Q: How does a nanobody grip a site where greasy helical side chains lie beside a polar, charged loop? The target is a NIF system FeS cluster assembly NifU N-terminal domain-containing protein from Thermodesulfobacteriota.

Target: MVSNEQNENMENNGGDTEEKPFSAKVLHHVIEPTHLGEMDKPDGHAVITGPCGDTDEFFVRIFSSRIREIRFRPAGCFFTIAACDAVATMAEGRTVREGLRITQEAVIEYLGGLPDDHKHCALLAANTLHKALKAYIVRGTVL

Starting nanobody: EVQLVESGGGLVQAGGSLRLSCVASGITIKNDLMAWYRQPPGNERDWVATIYKSYTYYADSVKGRFTVSRDNAKNTLYLQMNSLEPEDTATYYCWDFNHRIWGQGTLVTVSS

Here is the predicted structure of the unmutated complex.
């Protein structure tokens, strides 16, 4: 008996001309992330688990009020990877103040769009970076 | 044990075709983001093609010549390579993003 499951088991859209669920820029950040990993003794650190269950973790090293090094560890879908690596790329070299201004919308625009059901990945990534930067600021104000 | 095993490599004349297979065991690859990479002799590993669900993405150097596909019933990823050029000579690796595993590679040699 031939069933629709056999037809569903062959996946091939026939090439480059088909509508795609995400940009090549998203794919680049998934397959060749440049900020994936952790950092020993970071100046700022945060972990947030979102309502979707995805977890983002950011590590920052600050020098002269600039984000000198940034790393992330994600637990989630590849859109979470792409969003975190994008946020890290956008923030590296910027001031702490500039990093705090990176929004969900800016991340989505940088990535060339995200599917509606994955836009929260950009928000989670941005918020986790903000929390890591705020952690750095709080430590600097303790007397 | 979880592994990806590539096969189908070999020696082929320029203009020829080959079909590479990547058989997964210990995991189910349906809906995974999976990719083919290649490492030319003496060079870094380069991205070739990616499949996610039924969507496909290709490096500019292989567009129109290579086709990535997946047979979920056989738990196998394929790379159909047509109009092969000597510059396609490399060890080809299968990669599963969701499970973070690489295959051991299969060598493709394209002679002029």
């Amino acid at each position: 008996m031939v069933s629709n499951e056999q037809n569903e088991n062959m996946e091939n859209n026939g090439g480059d001309t088909e509508e795609k669920p995400f940009s090549a820029k998203v794919l680049h950040h998934v397959i060749e992330p440049t900020h994936l990993g952790e950092m020993d003794k970071p100046d700022g650190h945060a972990v947030i688990t979102g309502p979707c269950g995805d977890t983002d973790e950011f590590f920052v090293r600050i020098f002269s009020s600039r984000i000198r090094e940034i790393r992330f560890r994600p637990a989630g879908c590849f859109f979470t990877i792409a969003a975190c690596d994008a946020v890290a790329t956008m923030a590296e070299g910027r001031t702490v103040r500039e990093g705090l201004r990176i929004t969900q919308e800016a991340v989505i625009e940088y990535l060339g769009g995200l599917p509606d059901d994955h836009k929260h990945c950009a928000l989670l990534a941005a918020n986790t970076l903000h929390k890591a930067l705020k952690a750095y600021i709080v430590r600097g104000t303790v007397l | 044990e979880v592994q990806l095993v590539e096969s189908g490599g070999g020696l082929v004349q320029a203009g020829g075709s080959l079909r590479l297979s990547c058989v997964a065991s210990g995991i189910t690859i349906k809906n995974d983001l999976m990719a083919w990479y290649r490492q030319p002799p003496g060079n870094e590993r380069d991205w070739v093609a990616t499949i996610y669900k039924s969507y496909t993405y290709y490096a500019d150097s292989v567009k129109g010549r290579f086709t990535v596909s997946r047979d979920n019933a056989k738990n196998t990823l394929y790379l159909q390579m047509n109009s092969l050029e000597p510059e396609d000579t490399a060890t080809y690796y299968c990669w599963d993003f969701n499970h973070r595993i690489w295959g051991q590679g299969t060598l493709v040699t394209v002679s002029s």

A: It must cover nonpolar surface without stranding polar groups. All structures and outcomes here are computed estimates, not measurements. Numbering runs sequentially along each chain, not by an antibody scheme.

Q: The first trial is Thr50→Lys + Tyr55→Arg + Arg100→Tyr. In the binder's CDR2, Thr50 meets target Leu27 and Tyr55 covers Lys20 and Pro21; in CDR3, Arg100 grazes Ile81. What happens to engagement?

A: It is predicted to be far weaker, with no reliable placement. New positive charges near target Lys20 may contribute.

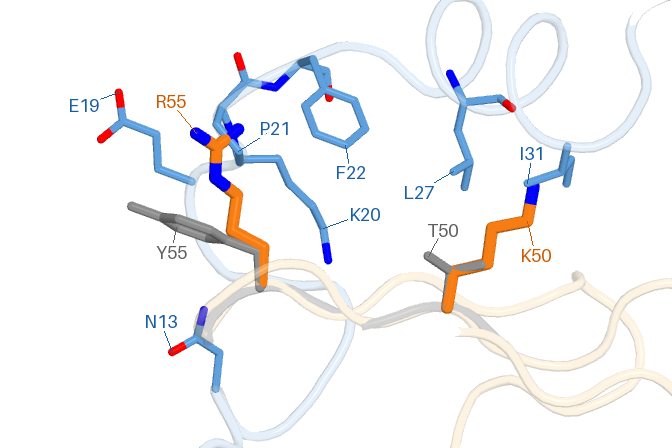
Tyr55→Arg + Thr50→Lys overlaid near target Lys20, Pro21 and Leu27, with old side chains gray, new ones orange and target residues blue. Here and below, any dashes link polar atoms that lie close in one sampled model; only those that persist from model to model count as bonds in the text.

Q: Binder Tyr57 touches target Lys20, Phe22 and Leu27, Tyr58 nothing steadily, and Phe97 touches Val30, Phe78 and Ile81. Will Tyr57→Gln + Tyr58→Phe + Phe97→Tyr engage more strongly?

A: No, far less strongly in the prediction, which finds no convincing pose. Losing a ring or pushing a hydroxyl into a greasy patch could each hurt.

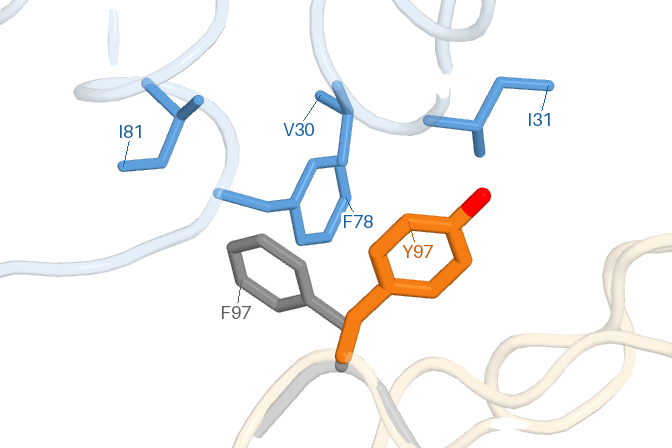
Phe97→Tyr overlaid near target Val30, Ile31, Phe78 and Ile81.

Q: I only want improvements. Does Thr50→Ser + Tyr52→Phe + Tyr57→Leu qualify? Binder Tyr52 lies against target Pro21, Phe22 and Phe78; the other two share Leu27.

A: It doesn't; predicted binding plunges. Placement becomes uncertain, perhaps because all three edits trim contacting side chains.

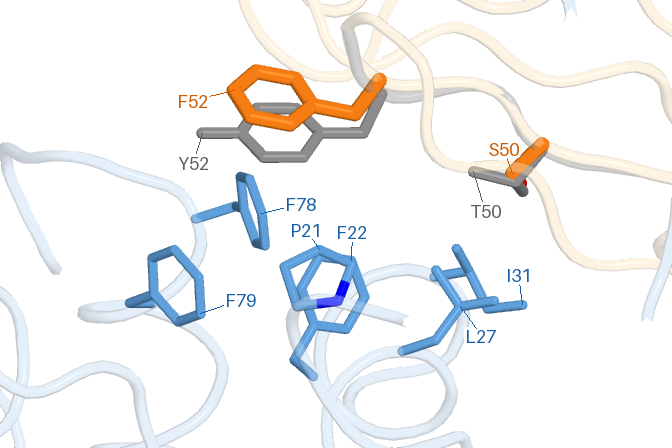
Tyr52→Phe + Thr50→Ser overlaid near target Phe22, Leu27 and Phe78.

Q: What's Thr28→Asn + Lys53→Glu + Ser54→Gly likely to do? Binder Thr28 has no steady partner, while Lys53 and Ser54 skim the target around Glu11.

A: Likely nothing to predicted binding, so the parent stays. The new residues hold no contacts, suggesting peripheral positions, although binder Phe97 loses target Phe78 and Ile81.

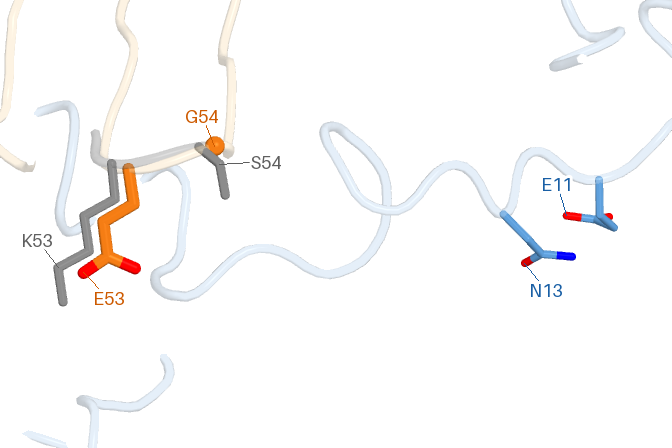
Ser54→Gly + Lys53→Glu near target Glu11 and Asn13.

Q: In which direction does Asn98→Ile push binding? This CDR3 asparagine has no lasting target contact.

A: Downward, by prediction. No dependable pose emerges, so contacts don't explain why.

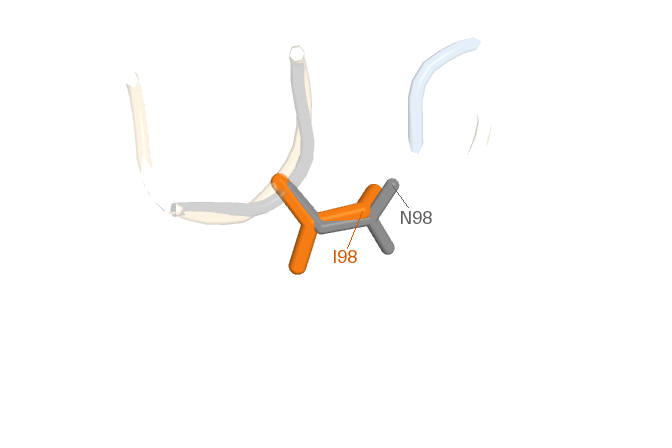
Asn98→Ile overlaid on the parent's pose, with no target residue close enough to draw.

Q: Predict the consequence of Tyr57→Trp, replacing the ring against target Lys20, Phe22 and Leu27.

A: Stronger engagement is expected, and this becomes the parent. Tryptophan keeps those partners and adds Pro21, plausibly through its broader ring. The pose shifts: binder Tyr55 reaches target Glu19, Arg100 hydrogen-bonds to Pro74's backbone, and Phe97 trades Phe78 and Ile81 for Ile31.

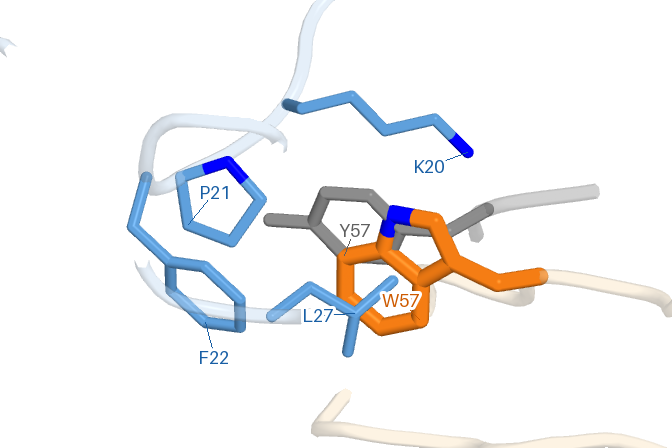
Tyr57→Trp near target Lys20, Pro21, Phe22 and Leu27.

Q: Will Thr50→Arg + Trp57→Glu + Asn98→Ile engage more strongly? Binder Trp57 holds that patch, Thr50 now grazes target Leu27 and Ile31, and Asn98 grazes Gly76 and Phe78.

A: Yes, as modelled, and all three carry forward. In a shifted pose, binder Arg50 leans on target Leu27, Ile98 covers Cys77 and Phe78, and Glu57 only brushes Asp16 and Leu27. Binder Arg100 gains Pro33 and Val30's backbone, while framework Tyr37 and Trp47 release Ile31. Ile98 alone was unfavorable, so its value seems to depend on context.

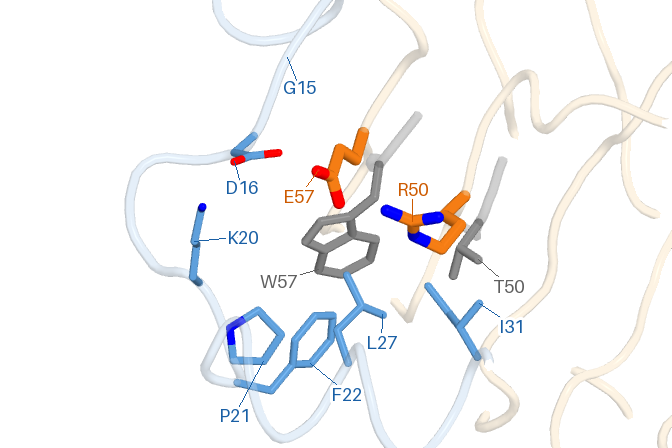
Trp57→Glu + Thr50→Arg near target Asp16, Lys20 and Leu27.

Q: Does Tyr55→Ile + Thr56→His + Arg100→Leu count as an improvement? Binder Tyr55 spans target Lys20 to Phe22, Thr56 skims Gly15 to Thr17, and Arg100 meets Val30, Pro33 and Leu36.

A: It doesn't; computed binding falls steeply, leaving no trustworthy pose. Leucine cannot supply arginine's side-chain hydrogen bond, one possible cause.

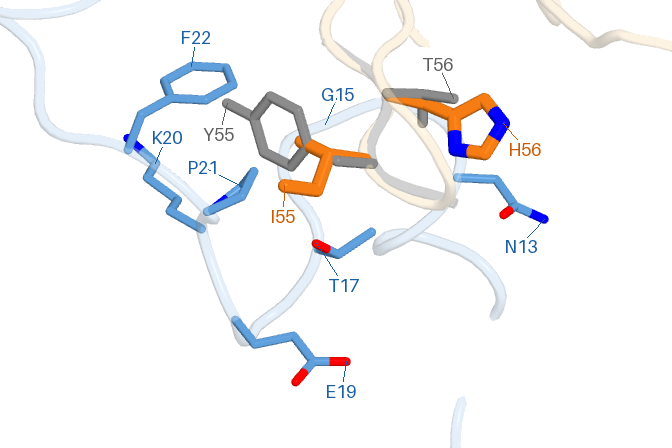
Tyr55→Ile + Thr56→His overlaid near target Thr17, Lys20 and Pro21.

Q: What's Tyr52→Leu + Tyr55→Leu + Glu57→Asp likely to do? Both tyrosines touch target Pro21 and Phe22, Tyr52 also reaches Phe78 and Phe79, and Glu57 makes only glancing contact.

A: Greatly diminish predicted binding. The arrangement is unresolved; leucines may be poor substitutes for flat rings against proline and phenylalanine.

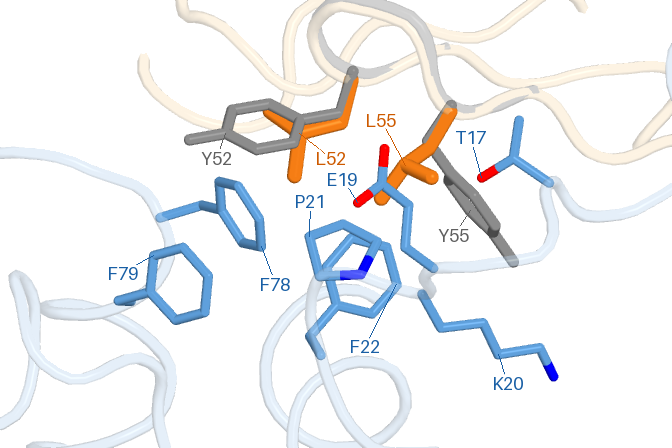
Tyr55→Leu + Tyr52→Leu overlaid near target Pro21, Phe22 and Phe78.

Q: Which way does Tyr52→Ser + Glu57→Arg + Phe97→Tyr push binding? Binder Tyr52 sits in that aromatic cluster, Glu57 near target Asp16, and Phe97 on Val30 and Ile31.

A: Sharply downward, as computed, without a settled pose. Serine probably leaves the cluster uncovered, though the other edits may matter too.

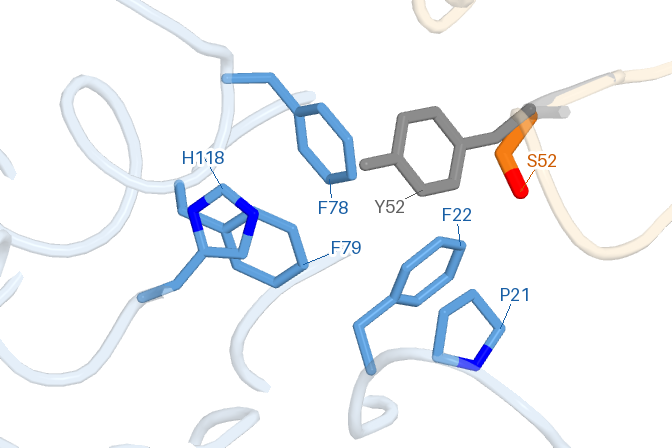
Tyr52→Ser overlaid near target Pro21, Phe22, Phe78 and Phe79.

Q: Predict the consequence of Tyr52→Asn + Tyr55→Arg + Arg100→Asp, replacing both rings on target Pro21 and the hydrogen-bond donor to Val30.

A: Much weaker engagement is expected. No clear placement survives, plausibly because ring packing is lost and aspartate cannot donate to a backbone carbonyl.

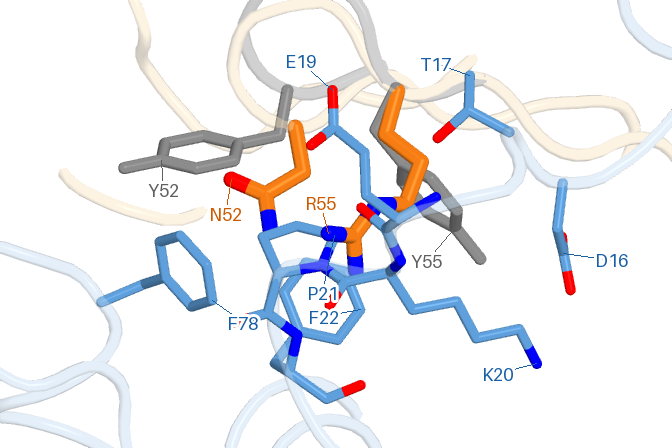
Tyr52→Asn + Tyr55→Arg overlaid near target Lys20, Pro21 and Phe22.

Q: Will Asp32→Asn + Lys53→Glu + Ser54→Lys strengthen engagement? Binder Ser54 brushes target Thr17; the others lack steady partners.

A: Yes, in the prediction, making this the parent. The new residues add no contacts, but the pose shifts: binder Glu57 forms a salt bridge with target Lys20, and Arg100 hydrogen-bonds to Ile31's backbone. The benefit appears indirect.

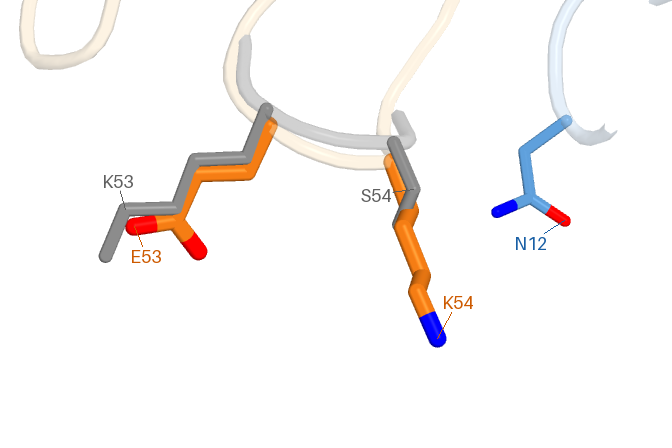
Ser54→Lys + Lys53→Glu near target Asn12, with the old binder overlaid on the new pose.

Q: Binder Lys54 only grazes target Thr17. Does Lys54→Phe qualify as a gain?

A: It doesn't; predicted binding is flat, so lysine stays. Phe54 meets target Met10, and both its backbone and binder Thr56 hydrogen-bond to Thr17. Contacts with this possibly flexible stretch may be worth little.

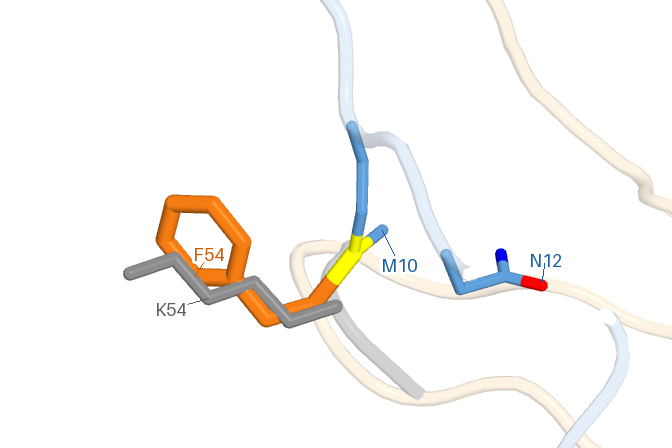
Lys54→Phe near target Met10 and Asn12.

Q: What's Tyr58→Arg + Phe97→Val + Ile98→Phe likely to do? Binder Tyr58 holds target Gly15 and Asp16, Phe97 holds Val30 and Ile31, and Ile98 holds Cys77 and Phe78.

A: Diminish modelled binding severely. Val97 keeps its partners and Phe98 adds target Gly76 and Ile81, but Arg58 only skims the loop, and binder Lys63 loses its salt bridge to Asp16. Those losses may outweigh the added packing.

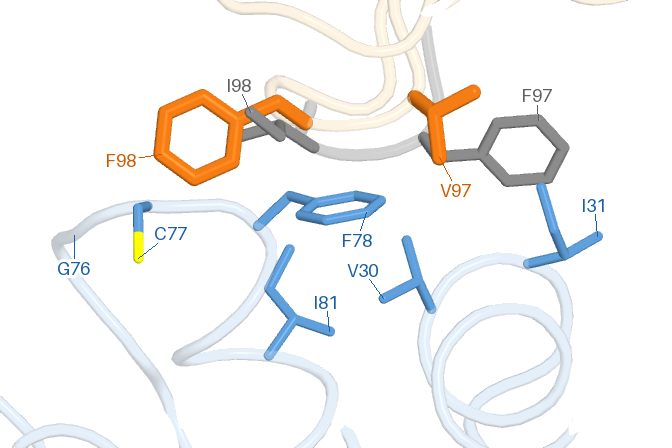
Ile98→Phe + Phe97→Val near target Val30, Ile31, Cys77 and Phe78.

Q: Where does Lys30→Ser + Asn32→Asp + Arg50→Thr push binding? Only binder Arg50 has a steady partner, target Leu27.

A: Far downward, by prediction, with the pose in doubt. Threonine may be too short for this arrangement, but the CDR1 edits also make the binder more negative.

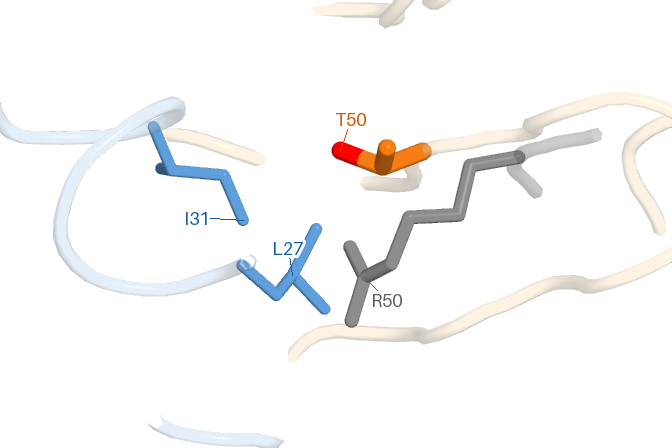
Arg50→Thr near target Leu27 and Ile31.

Q: Predict the consequence of Asn31→Gly + Lys54→Arg + Phe97→Leu. Binder Asn31 brushes target Phe78, Lys54 brushes Thr17, and Phe97 covers Val30 and Ile31.

A: Weaker engagement is expected. Arg54 gains a salt bridge to target Glu11 and a backbone hydrogen bond to Thr17, but Leu97 loses Ile31. Reduced packing or glycine's flexibility could be responsible.

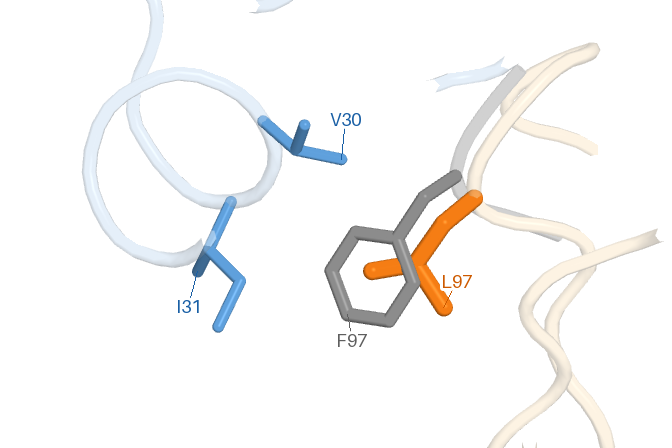
Phe97→Leu near target Val30 and Ile31.

Q: Which design comes out best?

A: The one carrying Asp32→Asn + Thr50→Arg + Lys53→Glu + Ser54→Lys + Tyr57→Glu + Asn98→Ile. It is predicted to bind far better than the start, with a confidently modelled interface.

Final nanobody: EVQLVESGGGLVQAGGSLRLSCVASGITIKNNLMAWYRQPPGNERDWVARIYEKYTEYADSVKGRFTVSRDNAKNTLYLQMNSLEPEDTATYYCWDFIHRIWGQGTLVTVSS

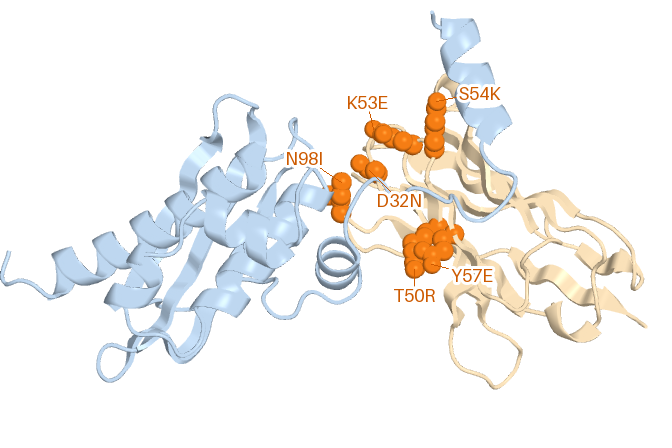
The final complex, with the target pale blue, the binder pale orange and changed side chains as orange spheres.

Q: What does this target want from a binder?

A: The predictions favor tyrosines at binder positions 52 and 55 against target Pro21 and Phe22, Phe97 on Val30 and Ile31, and nonpolar Leu33 and Ile98 on Phe78. Around these, they favor binder Arg50 along target Leu27, Arg100 bonding to the backbone of Val30 and Ile31, and Tyr58 against Gly15 and Asp16. Salt bridges join binder Glu57 to target Lys20 and binder Lys63 to target Asp16.

They disfavor shrinking the contacting rings, adding a hydroxyl at 97 or replacing either arginine, although that evidence comes from combined edits. Extra contacts at position 54 bring no predicted gain.